A binder for bacterial thioredoxin-dependent peroxiredoxin faces a mixed chemical problem at this site. A loop presents greasy aromatic rings right beside polar backbone groups, while a proline and several lysines lie along the rest of the surface. Covering the greasy parts is favorable, but polar groups pay a price when they lose their water.

Target sequence: MSSCSLLSDEVNLAEGQAAPNFTLQDQDGTEHTLSSYRGKKVVIYFYPKDDTPGCTKEACGIRDAYDDFVDQDIVVFGISYDGAEAHQSFIKKYNLPFNLLSDSDKSISRLYGTEGTFFPMRKTFLIDESGTIKKIYSKVSVVGHGHEILRDFSISK

Starting minibinder, 66 residues: PSEAENMRTIRNYRAAMRGMMSAIRAALKSGSPKAPQMQMELMDFVADFMEHLREVREQRRRRANQ

Modelled complex:
């Protein structure tokens, strides 16, 4: 029986469903509202904590493929409970070319079903140009994740 | 990563684990229903730390073989 993730009637988002809207601040204090990105593909990846080995591998993998994200007009947001200063340090240290958002009160992690007490669960949501969830990665491999995102957004790329 | 950066990461892990253990002890003392999930989160974090330590030891071994 492998259904422990279903014990708590937590939010169970599904592919084909509208992605819940939100507004969060990035590392510079700039607000980002998901619904403002209609017309673009959006990646939202929740991760436990800035500057840890797994989270670094995940972020750097996306960074290393980022030219292709730009070419396909894909917006990337990483979301954790860390604050703006920690996000700025993480971005600077690893030269990350995308924004990190702070979910310090855990409300967006709860809305997306990724909430943990200390950290968000590592899940990734691919959202199409209409704001519809195209793909959910409920179990993320931190190696190669950027490439698999690009593949799953498009049959050709 | 540099040796100094590796050691900073280790220090950061240890500090975070100490904070998590303190919070878990408080949750257990108060009978919080969140304590089991918190313990699972700590176990996952410790596993990540052990992987970092493995990577640091392997890096040092490779340099020693030069």
């Amino acid at each position: 029986m492998s259904s422990c993730s279903l014990l708590s009637d937590e939010v169970n988002l599904a592919e084909g469903q509208a992605a819940p809207n939100f507004t969060l601040q990035d590392q510079d204090g700039t607000e980002h509202t998901l619904s403002s990105y209609r017309g673009k593909k959006v990646v939202i990846y929740f991760y436990p904590k800035d500057d840890t080995p797994g989270c670094t591998k995940e972020a750097c993998g996306i960074r290393d493929a980022y030219d292709d994200f730009v070419d396909q007009d894909i917006v990337v947001f990483g979301i954790s409970y860390d604050g703006a200063e920690a996000h700025q340090s993480f971005i600077k240290k690893y030269n990350l070319p995308f924004n990190l958002l702070s979910d310090s009160d855990k409300s967006i992690s709860r809305l997306y079903g990724t909430e943990g007490t200390f950290f968000p669960m590592r899940k990734t949501f691919l959202i199409d140009e209409s704001g519809t969830i195209k793909k959910i990665y409920s179990k993320v491999s931190v190696v190669g994740h950027g490439h698999e995102i690009l593949r799953d957004f498009s049959i050709s790329k | 990563p540099s040796e100094a950066e590796n050691m900073r990461t280790i220090r950061n892990y240890r500090a975070a684990m100490r904070g998590m253990m303190s919070a878990i002890r408080a949750a257990l003392k108060s009978g919080s229903p969140k304590a089991p999930q918190m313990q699972m989160e700590l176990m996952d974090f410790v596993a990540d730390f052990m992987e970092h330590l493995r990577e640091v030891r392997e890096q040092r071994r490779r340099r020693a073989n030069q």

All structures here are computer models, and every effect on binding is predicted from them rather than measured.

On the binder's first helix, E5 meets target K93, Y13 rests on target T52 and P53, and M20, A23 and I24 gather around target F118. On the second helix, M38, E41 and F45 face the target loop from G116 to F119, D48 and H52 touch target P53, and E55 forms a salt bridge with target K57. Each design below mutates the best design so far, initially this starting binder.

## Design 1: E41→D

Taken alone, E41→D is predicted to bind far less tightly than the starting design. The glutamate lies against the target loop and hydrogen-bonds to the backbone of T117, F118 and F119. Aspartate keeps the charge but is one carbon shorter, and the model finds no reliable pose. The exact placement of the carboxylate probably matters.

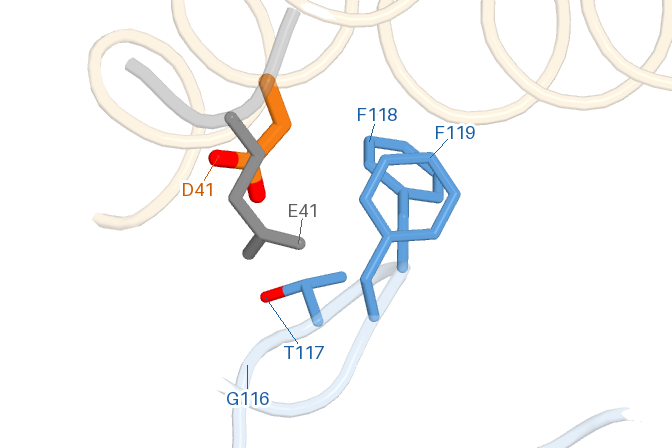
E41→D beside target G116 to F119, with the old side chain in gray, the new one in orange and target residues in blue. Each close-up shows one of several predicted models, with close polar atoms joined by dashes; a bond that most other predictions lack is treated as absent in the text.

## Design 2: E41→R

The E41→R variant is modelled as a much worse binder than the start. Arginine replaces a hydrogen-bond acceptor with a long, positive donor, plausibly a poor partner for the loop's backbone NH groups. No convincing complex emerges.

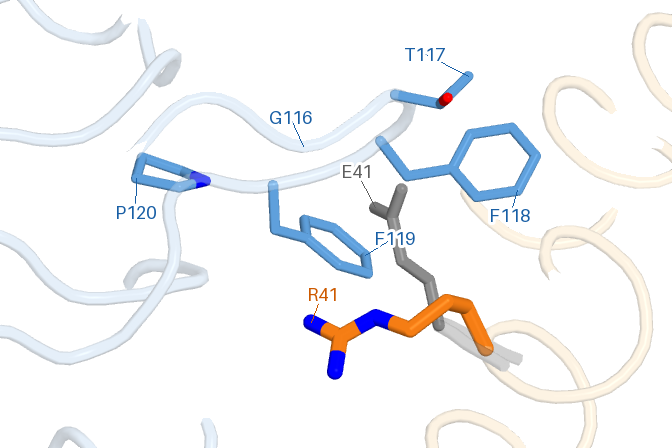
E41→R with target residues G116 to P120.

## Design 3: M38→I

If M38→I is tested, it should come out far behind the start. Methionine lies against target T117 and F118, whereas the isoleucine variant cannot be placed with confidence. Branching next to the backbone may prevent a fit that a flexible chain allows.

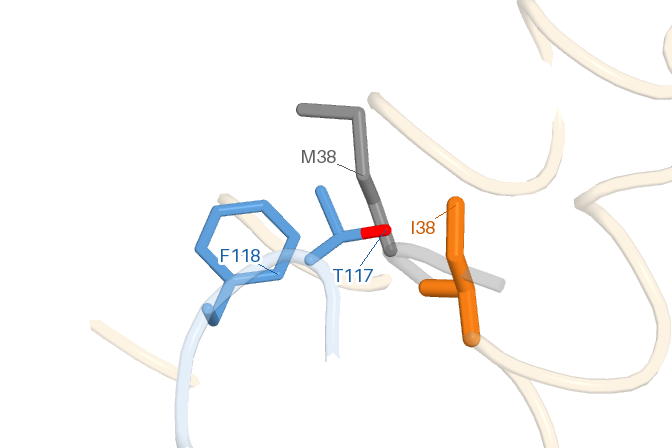
M38→I with target T117 and F118.

## Design 4: M38→V

The computed verdict on M38→V is greatly reduced binding. Valine is branched like isoleucine and smaller still, and again the pose is uncertain. Being hydrophobic is apparently not enough to replace methionine against target T117 and F118.

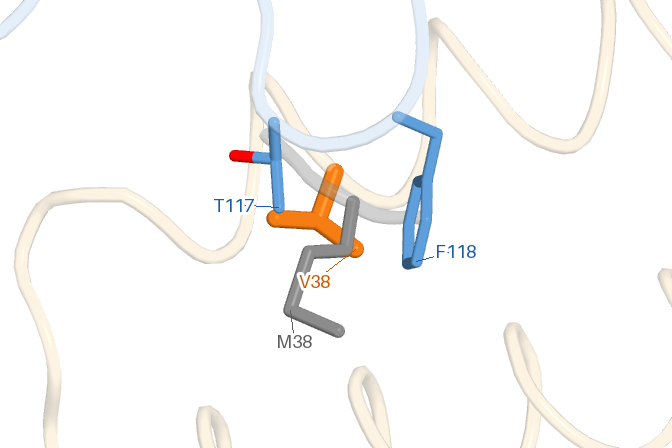
M38→V beside target T117 and F118.

## Design 5: Y13→V/E41→L

With Y13→V/E41→L, the binder is expected to bind far less tightly. Valine removes the ring that covers target T52 and P53, and leucine's side chain cannot hydrogen-bond to the target loop. There is no dependable pose, and the two effects cannot be separated.

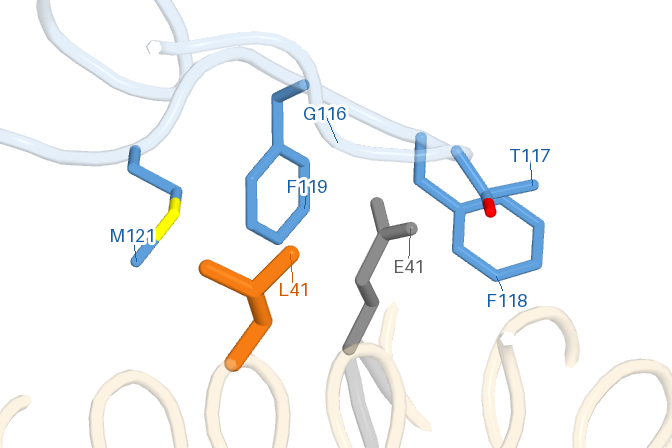
E41→L with target G116 to F119 and M121.

## Design 6: A23→Y/E41→N

Taken together, A23→Y/E41→N is predicted to bind less tightly than the start. Tyrosine touches target F118 as alanine does, and asparagine retains the backbone hydrogen bonds to target T117, F118 and F119. Elsewhere, binder Q37 gains a hydrogen bond to the target T117 backbone and binder T9 meets target P53, while Y13 leaves target T52.

Asparagine is as short as aspartate, so length alone cannot explain position 41. Neither mutation can be singled out for this loss.

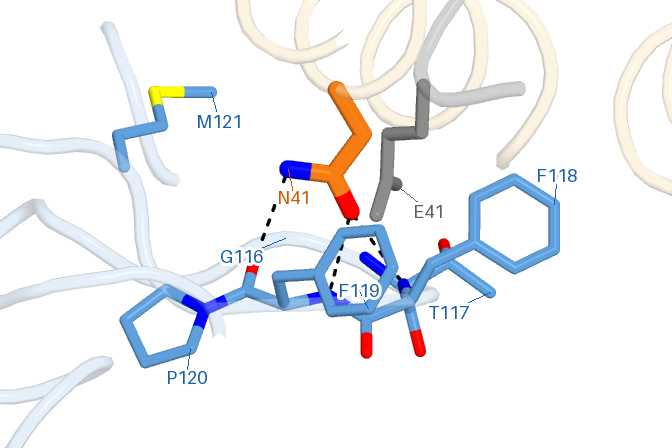
E41→N alongside target G116 to M121.

## Design 7: Y13→N/M20→W

The Y13→N/M20→W variant is modelled as a worse binder than the start. Asparagine only grazes target D51, T52 and P53, giving up tyrosine's packing. Tryptophan keeps methionine's contacts with target F118 and F119 and adds K49, and binder D48 gains a hydrogen bond to the target G54 backbone. Added contacts do not guarantee a better prediction.

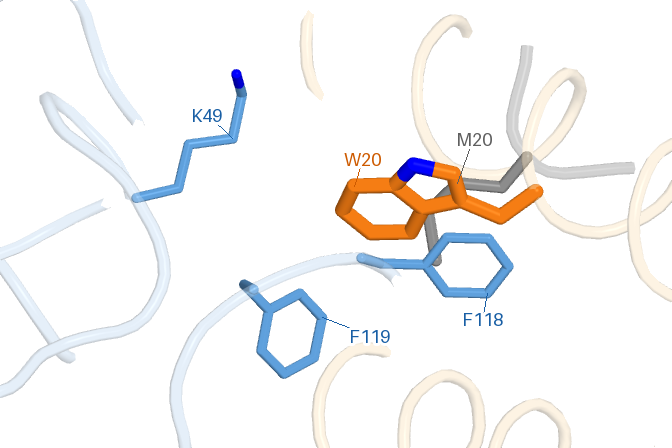
M20→W among target K49, F118 and F119.

## Design 8: Y13→L/M38→W

If Y13→L/M38→W is tested, it should fall far behind the start, which remains the best design so far. Leucine offers less surface to target T52 and P53, and tryptophan may be too bulky beside target T117 and F118. Without a trustworthy pose, the cause stays open.

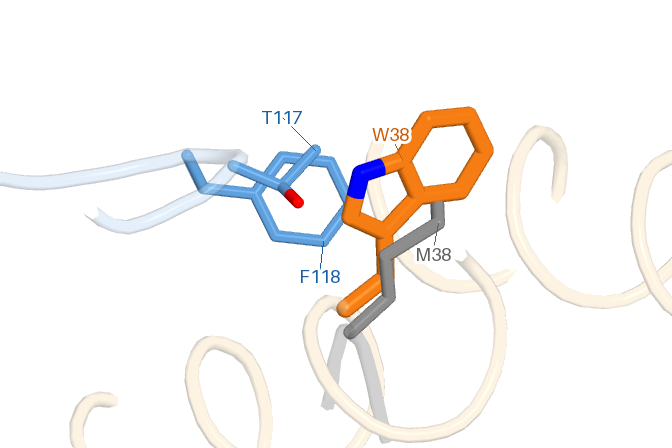
M38→W near target T117 and F118, with the variant laid onto the earlier design's pose.

## Design 9: Y13→M/S22→R

The computed verdict on Y13→M/S22→R is improved binding. Methionine keeps the contact with target P53 and drops T52. Binder T9 also settles against that proline, and D48 hydrogen-bonds to the target G54 backbone. Position 22, on the first helix, has no consistent target contact before or after.

A flexible chain may fit the proline ring better, but arginine could help indirectly by favoring a helix. Both mutations carry forward in the new best design so far.

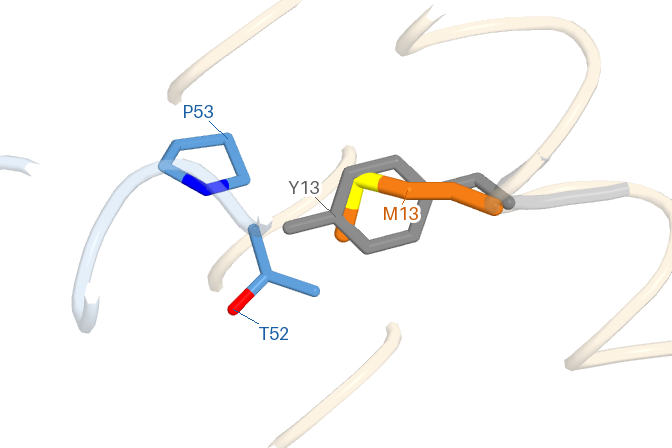
Y13→M with target T52 and P53.

## Design 10: A23→W

With A23→W, the binder is expected to bind about as tightly as the best design so far. Both alanine and tryptophan touch target F118, so there seems to be room for a large ring but little reward. Alanine stays.

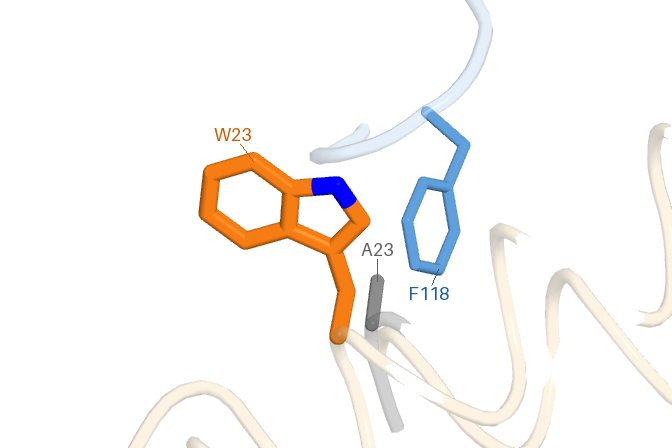
A23→W next to target F118.

## Design 11: M20→W

Taken alone, M20→W is predicted to bind far less tightly than the best design so far. Tryptophan still contacts target F118 and F119, and binder E41 adds packing against F119, so the contacts do not explain the drop. The rigid ring may fit less comfortably than methionine, which would also agree with design 7.

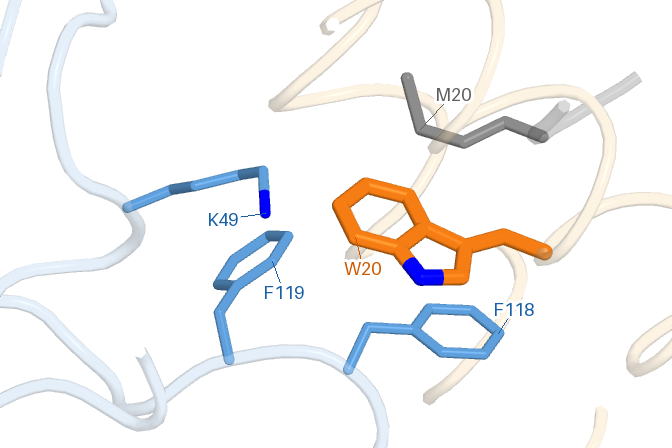
M20→W with target K49, F118 and F119.

## Design 12: D48→E

The D48→E variant is modelled as about as good a binder as the best design so far. Glutamate preserves the contact with target P53 and the hydrogen bond to the G54 backbone. Binder M13 gains target T52, T9 loses target P53, and binder R8 no longer sits near the like-charged target K93. Either acid seems to serve, and aspartate is kept.

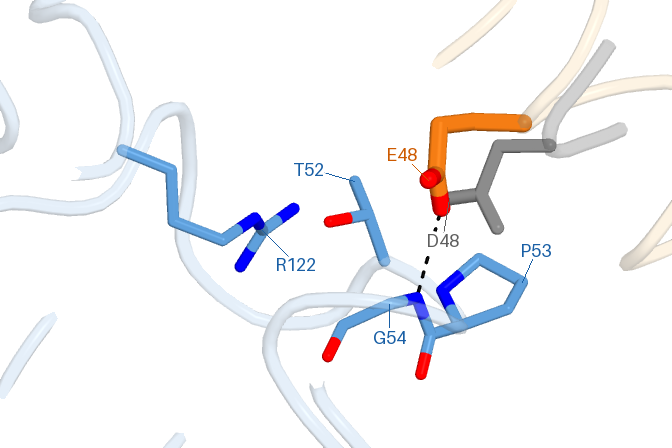
D48→E with target T52, P53, G54 and R122.

## Design 13: K34→Q/E41→M

If K34→Q/E41→M is tested, it should finish far behind the best design so far. On the second helix, position 34 trades a glancing touch of target T117 for contact with target L7. Methionine at 41 still lies along the target loop but loses the backbone hydrogen bonds, a likely cost that this pair does not isolate.

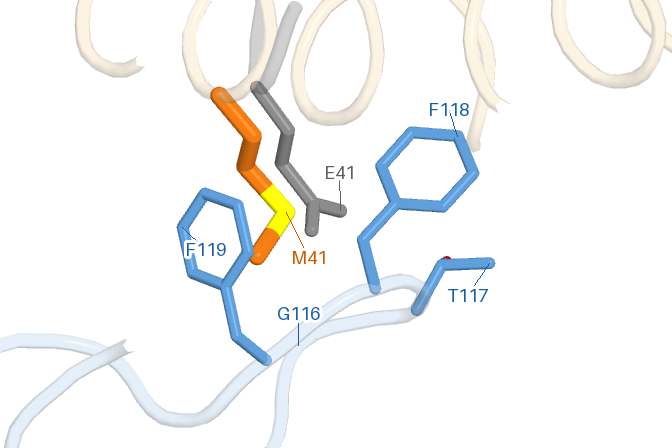
E41→M against target G116 to F119.

## Design 14: T9→M/E41→W

The computed verdict on T9→M/E41→W is sharply reduced binding. Methionine lengthens the side chain facing target P53, while tryptophan puts a bulky ring where glutamate bonds to the target loop. The model cannot settle on a pose, leaving each mutation's share unknown.

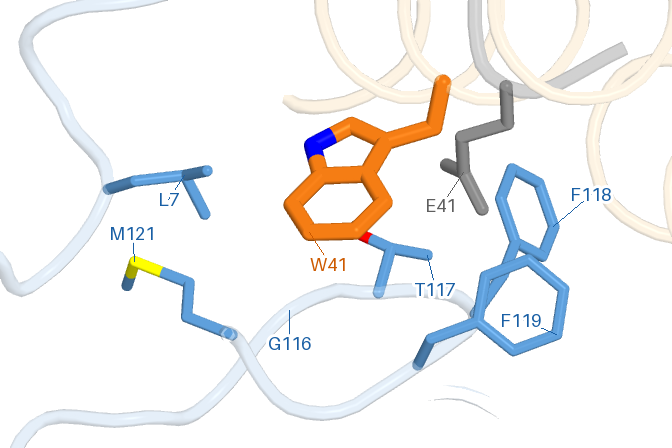
E41→W with target L7, G116 to F119 and M121.

## Design 15: E41→P/D48→P

With E41→P/D48→P, the binder is expected to bind much less tightly. The side chains that hydrogen-bond to the target backbone at T117 to F119 and at G54 are both gone, and no credible pose remains. Proline also lacks the NH that a helix needs, so the second helix may be distorted.

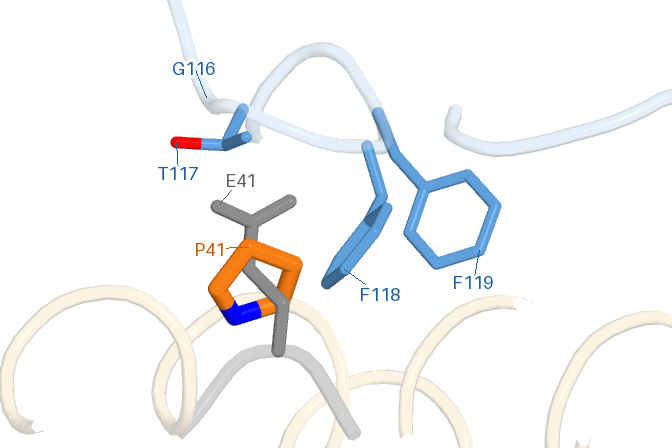
E41→P near target G116 to F119, with the variant laid onto the earlier design's pose.

## Design 16: E41→M

On its own, E41→M is predicted to bind far less tightly than the best design so far. Methionine touches target G116 through F119 and reaches M121, but the backbone hydrogen bonds disappear. Binder F45 also loses target F119, and E5 loses its packing against target K93. Greasy contact apparently cannot replace a polar partner for this loop, and this mutation could suffice to explain design 13.

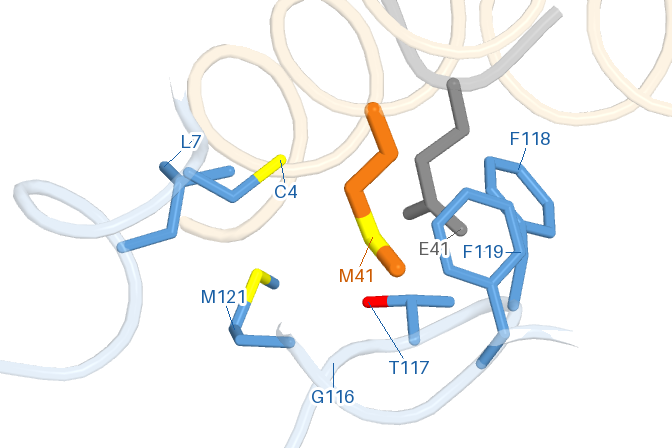
E41→M with target C4, L7, G116 to F119 and M121.

## Design 17: A16→I

The A16→I variant is modelled as a better binder than the best design so far. Alanine at this first-helix position makes no lasting target contact, whereas isoleucine reaches target K49. Lysine has a long hydrocarbon stem beneath its charge, which probably suits a hydrophobic neighbor.

Near target K93, binder R8 no longer brings a like charge close, and E5 loses its packing, though it forms a salt bridge there. I16 carries forward alongside M13 and R22.

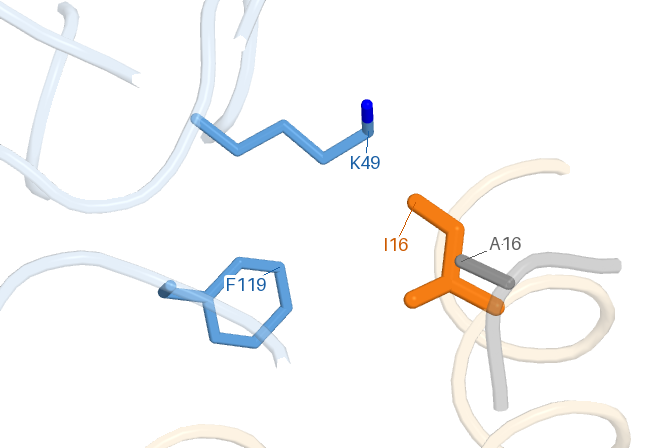
A16→I beside target K49 and F119.

## Design 18: E5→Q

If E5→Q is tested, it should come out roughly level with the best design so far. Neutral glutamine gives up the salt bridge and only brushes target K93. That ion pair seems to add little, perhaps because water competes for both charges. Glutamate is retained.

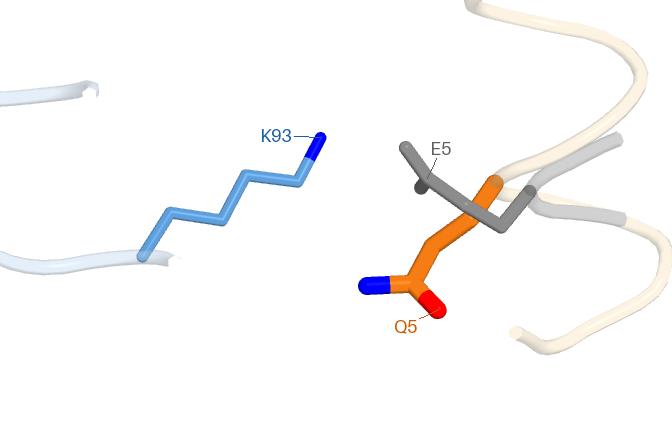
E5→Q with target K93.

## Design 19: T9→S/D48→N

The computed verdict on T9→S/D48→N is reduced binding. Serine lacks threonine's methyl group and scarcely reaches target P53. Asparagine loses both target P53 and the G54 backbone hydrogen bond, merely skimming target R122, and binder E5 loses its salt bridge. A looser hold around the proline is a plausible cause, though either mutation could be responsible. Neither is kept.

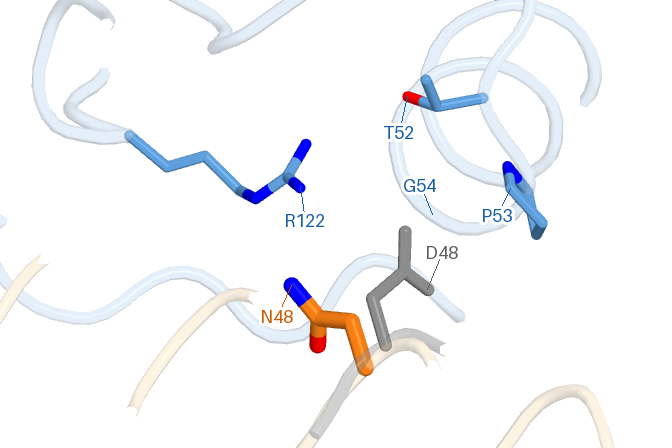
D48→N with target T52, P53, G54 and R122.

## What this target wants

The best design overall is design 17, which carries Y13→M/A16→I/S22→R and is predicted to bind far better than the start, with a confidently modelled interface.

Its sequence: PSEAENMRTIRNMRAIMRGMMRAIRAALKSGSPKAPQMQMELMDFVADFMEHLREVREQRRRRANQ

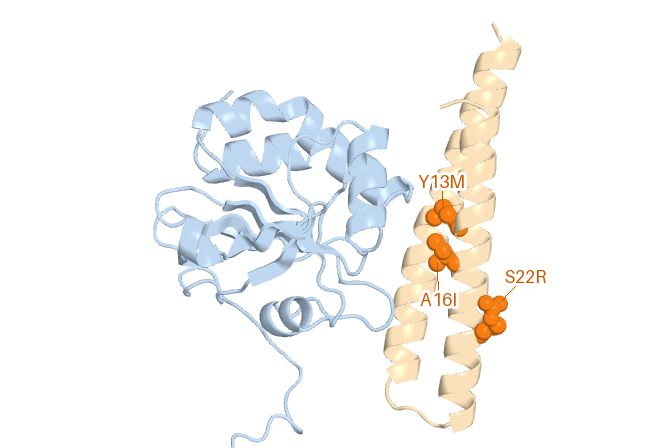
The whole final complex, with the target in pale blue, the binder in pale orange and the side chains that differ from the start as orange spheres.

At the target's G116 to F119 loop, the predictions favor a polar anchor surrounded by hydrophobic packing. Binder E41 supplies the backbone hydrogen bonds, and no design that replaces it keeps up. Flexible methionines are preferred at 20 and 38, while I24 and F45, never varied here, also contact the target's phenylalanines. Position 23 accepts alanine or tryptophan.

Around target P53, the favored arrangement uses binder T9, M13 and H52, plus either acid at 48 to bond with the target G54 backbone. The predicted benefit of M13 is seen only together with R22. Isoleucine at 16 adds useful packing against target K49. The charge on binder E5 appears dispensable, and the salt bridge from E55 to target K57 is untested.

The predictions argue against aspartate, arginine or hydrophobic residues at 41, isoleucine or valine at 38, and tryptophan at 20. On the weaker evidence of paired mutations, they also discourage prolines in the second helix and changes that loosen the packing around target P53.